Target, a phage tail protein from a Bacteroidales bacterium: MDGTRVFQYQLTIKYGTKLIKGLKTTGLKIKPNYEEILLKEQEGDPEEELIDYDTEMSIAGDTWERAASEAATHEDFETLREAASSGVSVAFVYGRMSSGEKIVSGNAKLQDWSEDAGSEKKAGSWSGSMKAVKGTVVFGTYSG

Starting nanobody, numbered sequentially along the chain: EVQLVESGGGLVQAGGSLRLSCVASGINIETSAMAWYRQPPGNERDWVATIYREKTNYADSVKGRFTVSRDNAKNTLYLQMNSLEPEDTATYYCWDNFRLIWGQGTLVTVSS

Here is the predicted structure of the unmutated complex.
């Protein structure tokens, strides 16, 4: 019996406490940062010690407005556009939003925002990145 | 239900100290990632400190002055704030990273 594939629609991002209306794709990039440590007694190659992580999430979607009933649970793309220009950071969670599933959480600033206009038959689209504030990233378990 | 209730805020003179508490109910903070944020008047919430298992992390602006800790028996998160400055004036919030729950906040005012 093979394991279960995790499909794209199962991996998502909460922006603060809200989902993002129109979100279609997400990506996660984690780059560990190391520093060489040279000890007085060390006689060979220097040791490396993990200092922190550079964590960045890519997001993209369609310019879809939330329904009024979704105001407490979903965020509109215009809010993200404003955040990208302001430098404000927000709490985030990336992963599956089912109890017991692994997640990445922290605080991030939204940046690199881009929008493409739509056409008569296609909604416009947007993309951006969320760069995590160093020190805030926790690899844990969703409990909600 | 899950609740986070902050307390311990108040008026304090610059250079002083204050200890904030966040009492949690409906969850076990020992197994969660807990954080403090603060919202200065007229500004957005800023991250202050995080504790998860044995690891703590701090914003650069508070390193060396603030200490986050917890008492698992009391299910309580603490923020010890020393050498307070007027720029530390804010409403301080407790945050559960895994449940995405905010407390109601406690106001700290640092006077010159």
């Amino acid at each position: 019996m093979d394991g279960t594939r995790v499909f794209q629609y199962q991996l998502t991002i909460k922006y603060g406490t809200k989902l993002i209306k129109g979100l279609k794709t997400t990506g996660l990039k984690i780059k560990p940062n190391y520093e060489e440590i040279l000890l007085k007694e060390q006689e060979g190659d220097p040791e490396e010690e993990l200092i922190d992580y550079d964590t960045e999430m890519s997001i993209a979607g369609d310019t879809w407005e939330r329904a009024a009933s979704e105001a407490a649970t979903h965020e509109d793309f215009e809010t993200l556009r404003e955040a990208a220009s302001s430098g404000v950071s927000v709490a985030f969670v990336y992963g599956r939003m089912s109890s017991g599933e692994k997640i990445v959480s922290g605080n991030a600033k939204l940046q690199d925002w881009s929008e493409d206009a739509g056409s008569e038959k296609k909604a416009g689209s947007w993309s951006g990145s969320m760069k995590a504030v160093k020190g805030t990233v926790v690899f844990g378990t969703y409990s909600g | 239900e899950v609740q986070l209730v902050e307390s311990g805020g108040g008026l304090v003179q610059a250079g002083g100290s204050l200890r904030l508490s966040c009492v949690a109910s409906g969850i076990n903070i020992e197994t969660s990632a807990m954080a403090w944020y603060r919202q200065p008047p007229g500004n957005e919430r800023d991250w202050v400190a995080t504790i998860y298992r044995e690891k703590t992390n701090y914003a650069d602006s508070v390193k060396g002055r603030f200490t986050v800790s917890r008492d698992n028996a009391k299910n309580t998160l603490y923020l010890q704030m020393n050498s307070l400055e007027p720029e530390d004036t804010a409403t301080y919030y407790c945050w559960d990273n895994f449940r995405l729950i905010w407390g109601q906040g406690t106001l700290v005012t640092v006077s010159s």

All structures and binding changes described here were computed, and none was confirmed by experiment.

## Step 1: N97Q+F98H

In the binder's CDR3, N97 hydrogen-bonded to target S105, while F98 lay against target V138 and G140 and made a backbone hydrogen bond with S143. Benchmarked against the starting design, N97Q+F98H ranked higher for predicted binding and became the baseline. Q97 kept the S105 bond and added bonds to the target backbone at S105 and T136. H98 met target I103 and bonded to the backbone of T141. Glutamine's longer reach may have helped, although neither mutation was tested alone.

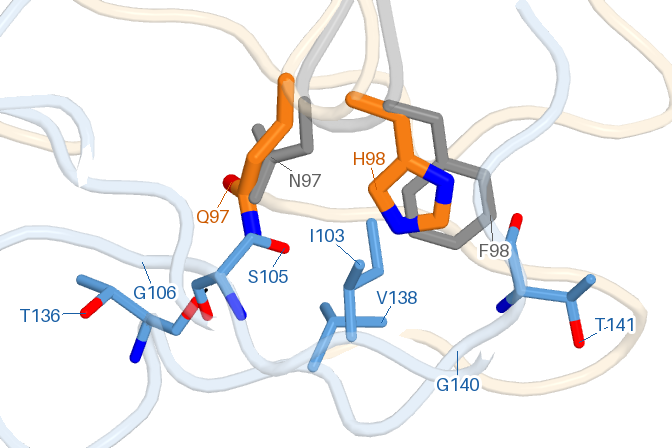
N97Q+F98H near target S105, T136 and T141, with old side chains gray, new ones orange and target residues blue. Only one of the repeated predictions is pictured each time, with dashes for its possible hydrogen bonds; the text counts only contacts that most of the models share.

## Step 2: L100F

L100 in CDR3 rested against target K14, T17 and V93. With L100F, the predicted grip on the target loosened sharply, and the mutation was dropped. The variant could not be placed reliably. A rigid ring may have been hard to accommodate in this version of the loop.

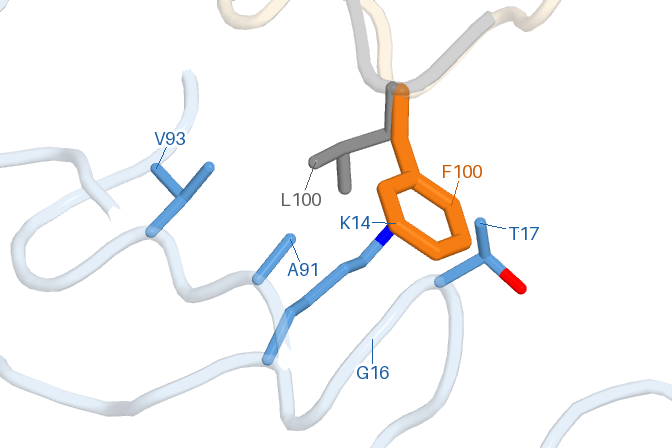
L100F overlaid on the baseline pose, near target K14, T17 and V93.

## Step 3: Y52M+N57G

In CDR2, Y52 contacted target V138 and G140 and hydrogen-bonded to the T141 backbone, while N57 bonded to the backbone of target G135. The predicted effect of Y52M+N57G on binding was unfavorable, so the baseline stood. No dependable pose emerged. Removing two hydrogen-bonding side chains was a plausible cause.

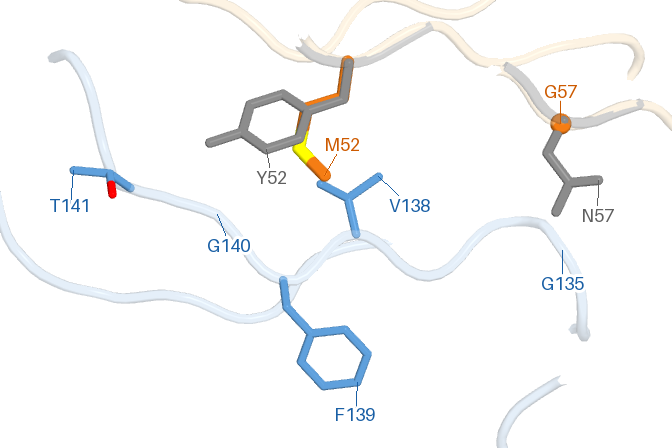
Y52M+N57G overlaid on the baseline pose, near target G135, V138 and T141.

## Step 4: S32T+N57D

S32 in CDR1 only grazed target S143, and binder N57 sat against the target loop at G135. S32T+N57D was predicted to be strongly unfavorable for binding and was discarded. Its placement was uncertain. A negative charge near backbone carbonyls might have been costly, but the threonine could also have contributed.

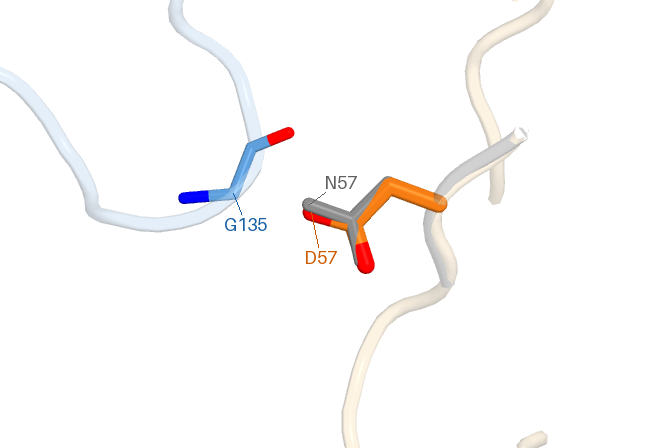
N57D overlaid on the baseline pose, beside target G135.

## Step 5: A33V+R99H

A33 in CDR1 touched target V138, while R99 in CDR3 brushed the target's terminal S143 and G144. Compared with the baseline, A33V+R99H ranked far lower for predicted binding and was not kept. There was no trustworthy pose. Valine may have crowded target V138, though this step could not separate the two mutations.

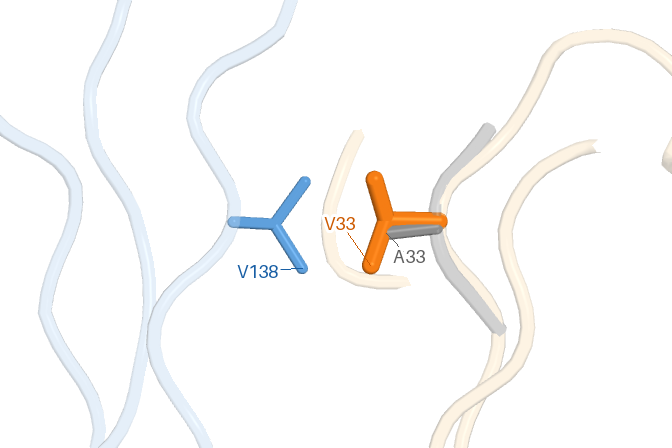
A33V overlaid on the baseline pose, beside target V138.

## Step 6: H98Y+R99L

Binder H98 contacted target I103 and the T141 backbone, and its neighbor R99 lightly touched the end of the target chain. The modelled grip of H98Y+R99L was much looser, leaving the baseline unchanged. Without a reliable pose, the contacts offered no explanation.

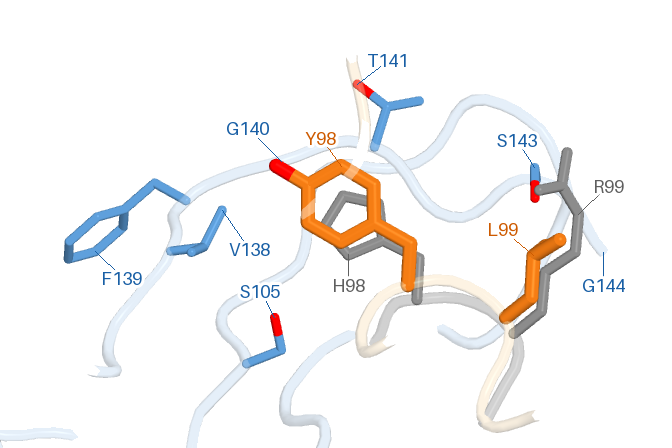
H98Y+R99L near target V138, T141 and S143.

## Step 7: H98L+L100F

This pair replaced binder H98, bonded to target T141, and binder L100, which lay against target K14, T17 and V93. The computed effect on binding was roughly null, and the baseline was retained. L98 met target G140 and made a backbone bond with S143, F100 touched only target V93, and binder Q97 lost some of its contact with S105. Since L100F alone had fared badly, leucine at 98 may have let the loop settle differently around the ring.

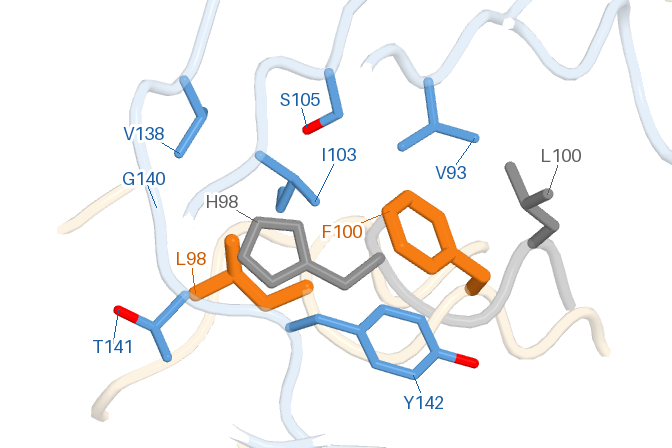
H98L+L100F near target V93, G140 and T141.

## Step 8: K55R+L100N

K55 in CDR2 had no consistent partner, whereas L100 still contacted target K14, T17 and V93. K55R+L100N was favorable for predicted binding and became the baseline. R55 reached target I51, and N100 lay against the target's strand residues V93 and Y142. Binder W95 also gained contact with target S105, and binder H98 formed a backbone-to-backbone bond with T141. Arginine's reach, a better-seated CDR3 or both could have accounted for the gain.

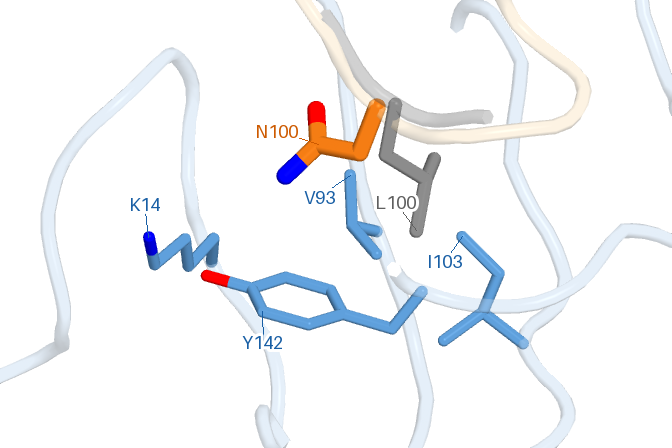
L100N near target V93 and Y142, with the previous binder overlaid on the new pose.

## Step 9: A33V

The methyl group of binder A33 still rested on target V138. Against the baseline, A33V alone ranked far lower for predicted binding and was set aside. No convincing pose was found, but the loss could now be assigned to valine, probably because its branched side chain needed more room than the site offered.

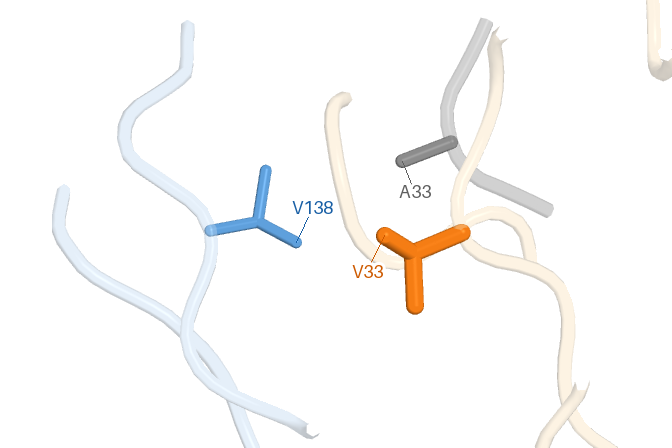
A33V beside target V138.

## Step 10: W95N+I101H

In CDR3, W95 spanned the target's strand residues A91, V93 and S105, and I101 touched target S143. The predicted grip weakened greatly with W95N+I101H, and neither mutation was kept. The binding geometry was unresolved. Asparagine seemed unlikely to replace tryptophan's broad nonpolar face, although I101H may have shared the responsibility.

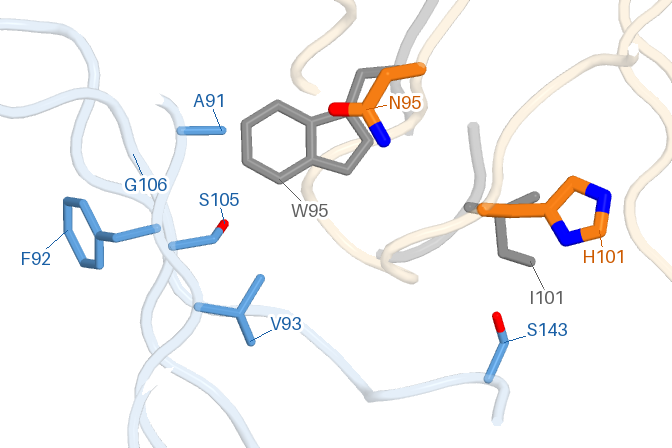
W95N+I101H near target A91, V93, S105 and S143.

## Step 11: R53N

R53 in CDR2 made no lasting contact with the target. The expected effect of R53N on binding was about null, so arginine stayed. N53 found no stable partner either, suggesting that this position contributed little to the interface.

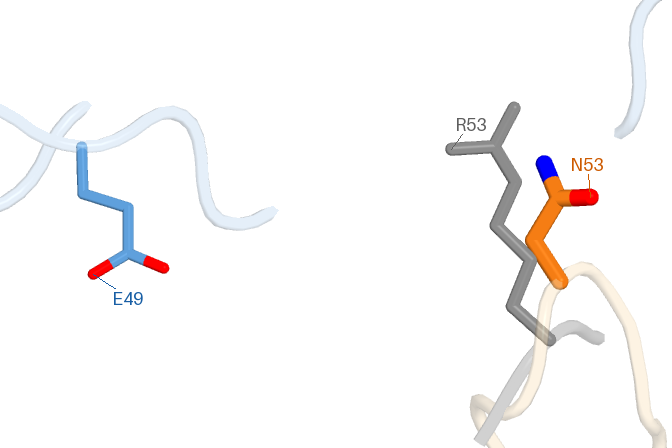
R53N shown with target E49.

## Step 12: N57V

In this baseline, binder N57 only skimmed target G135. N57V was predicted to be favorable for binding and was carried forward. V57 made fuller contact with G135. Glycine leaves its backbone exposed, and a compact nonpolar side chain may have covered that surface better than a loosely engaged amide.

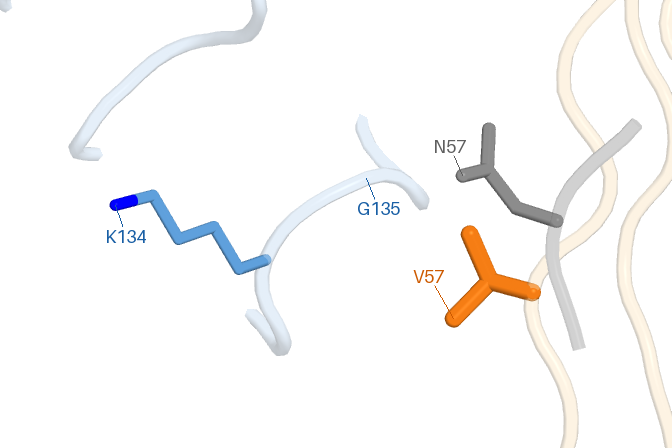
N57V beside target K134 and G135.

## Step 13: R55F+R99F

Binder R55 hydrogen-bonded to the backbone of target I51, while binder R99 lay against target S143 and shared a backbone bond with it. Relative to the baseline, R55F+R99F ranked far lower for computed binding and was dropped. It could not be positioned with confidence. Phenylalanine lacks the side-chain donors to bond with I51, which may explain part of the loss.

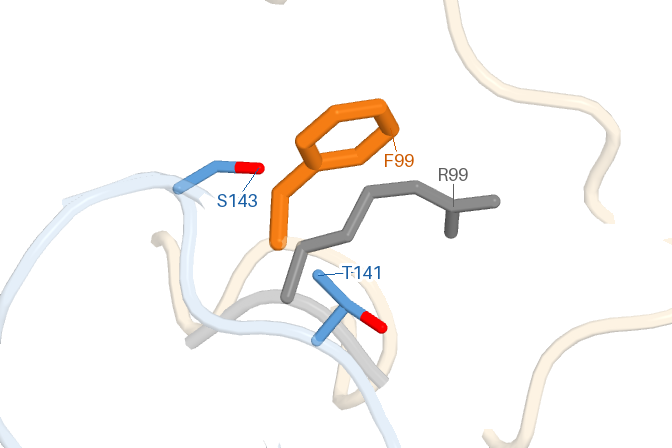
R99F overlaid on the baseline pose, near target T141 and S143.

## Step 14: Y52W+N100Y

Binder Y52 now made only marginal contact with target V138, and N100 sat against target V93 and Y142. The modelled grip of Y52W+N100Y loosened markedly, and the baseline held. W52 had no steady partner, while Y100 added target K14. Binder A33 and V57 lost their contacts, and Q97 lost a hydrogen bond to target S105. One or both larger rings may have shifted the binder.

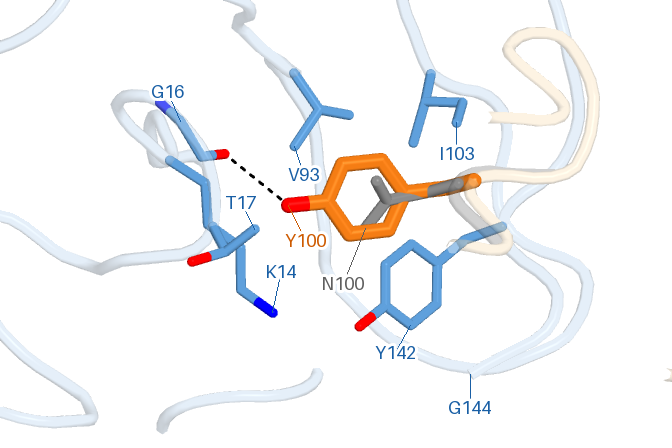
N100Y near target K14, V93 and Y142.

## Step 15: N100Y

Here binder N100, against target V93 and Y142, was mutated alone. The predicted effect of N100Y on binding was strongly unfavorable, and asparagine stayed. Y100 again reached target K14, and framework E44 gained a salt bridge with target K18. However, binder W95 lost target V93, and Q97 lost its bond to the S105 backbone. Tyrosine was sufficient for a large loss, probably by displacing these CDR3 neighbors.

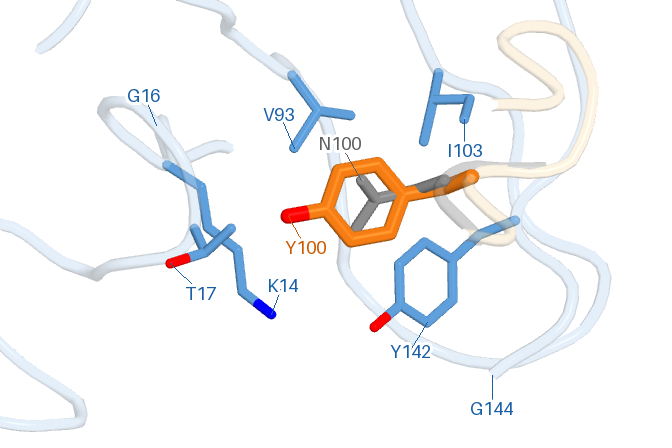
N100Y among target K14, T17, V93 and Y142.

## Step 16: N28I+N100Y

N28 in CDR1 had no regular target contact, and N100 remained against target V93 and Y142. N28I+N100Y was highly unfavorable for predicted binding and was not adopted. I28 stayed unengaged. Y100 added target K14 and a bond to the G16 backbone, but binder W95 again lost V93, and Q97 lost hydrogen bonds to target S105. The tyrosine's extra contacts apparently could not repay those it disturbed.

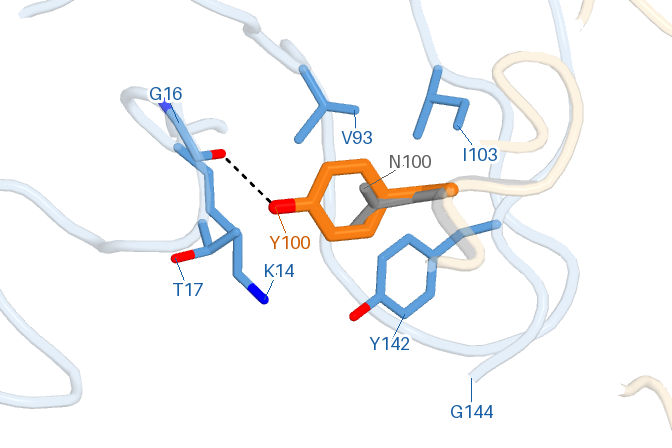
N100Y near target K14, G16, V93 and Y142.

## The resulting design

The best design came from step 12 and carried K55R+N57V+N97Q+F98H+L100N. It ranked far above the start for predicted binding, with an interface modelled at moderate confidence.

Final sequence: EVQLVESGGGLVQAGGSLRLSCVASGINIETSAMAWYRQPPGNERDWVATIYRERTVYADSVKGRFTVSRDNAKNTLYLQMNSLEPEDTATYYCWDQHRNIWGQGTLVTVSS

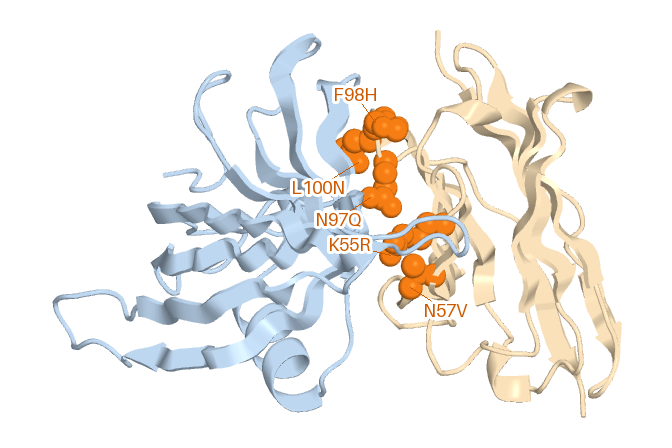
The final complex, with the target pale blue, the binder pale orange and the mutated side chains as orange spheres.

## What the predictions favored

The predictions favored a CDR3 seated on the target's strands. Binder W95 laid a broad aromatic face over target A91, V93 and S105, and Q97 extended an amide to target S105 and T136. Binder H98 and R99 made backbone bonds with target T141 and S143, while compact N100 met V93 and Y142. Framework Y37, W47 and W102 also made contacts but were never varied.

Outside CDR3, the preferred binder had a tiny side chain at 33 against target V138, a compact nonpolar one at 57 against G135, and a long hydrogen-bond donor at 55 for the I51 backbone. Of the retained mutations, only N57V was tested alone.

The predictions argued against valine at 33 and tyrosine at 100, and phenylalanine at 100 was tolerated only alongside H98L. Replacing binder Y52, W95 or R99 also fared poorly, though always in pairs. Above all, they disfavored added bulk that gained local contacts while disturbing those of W95 and Q97.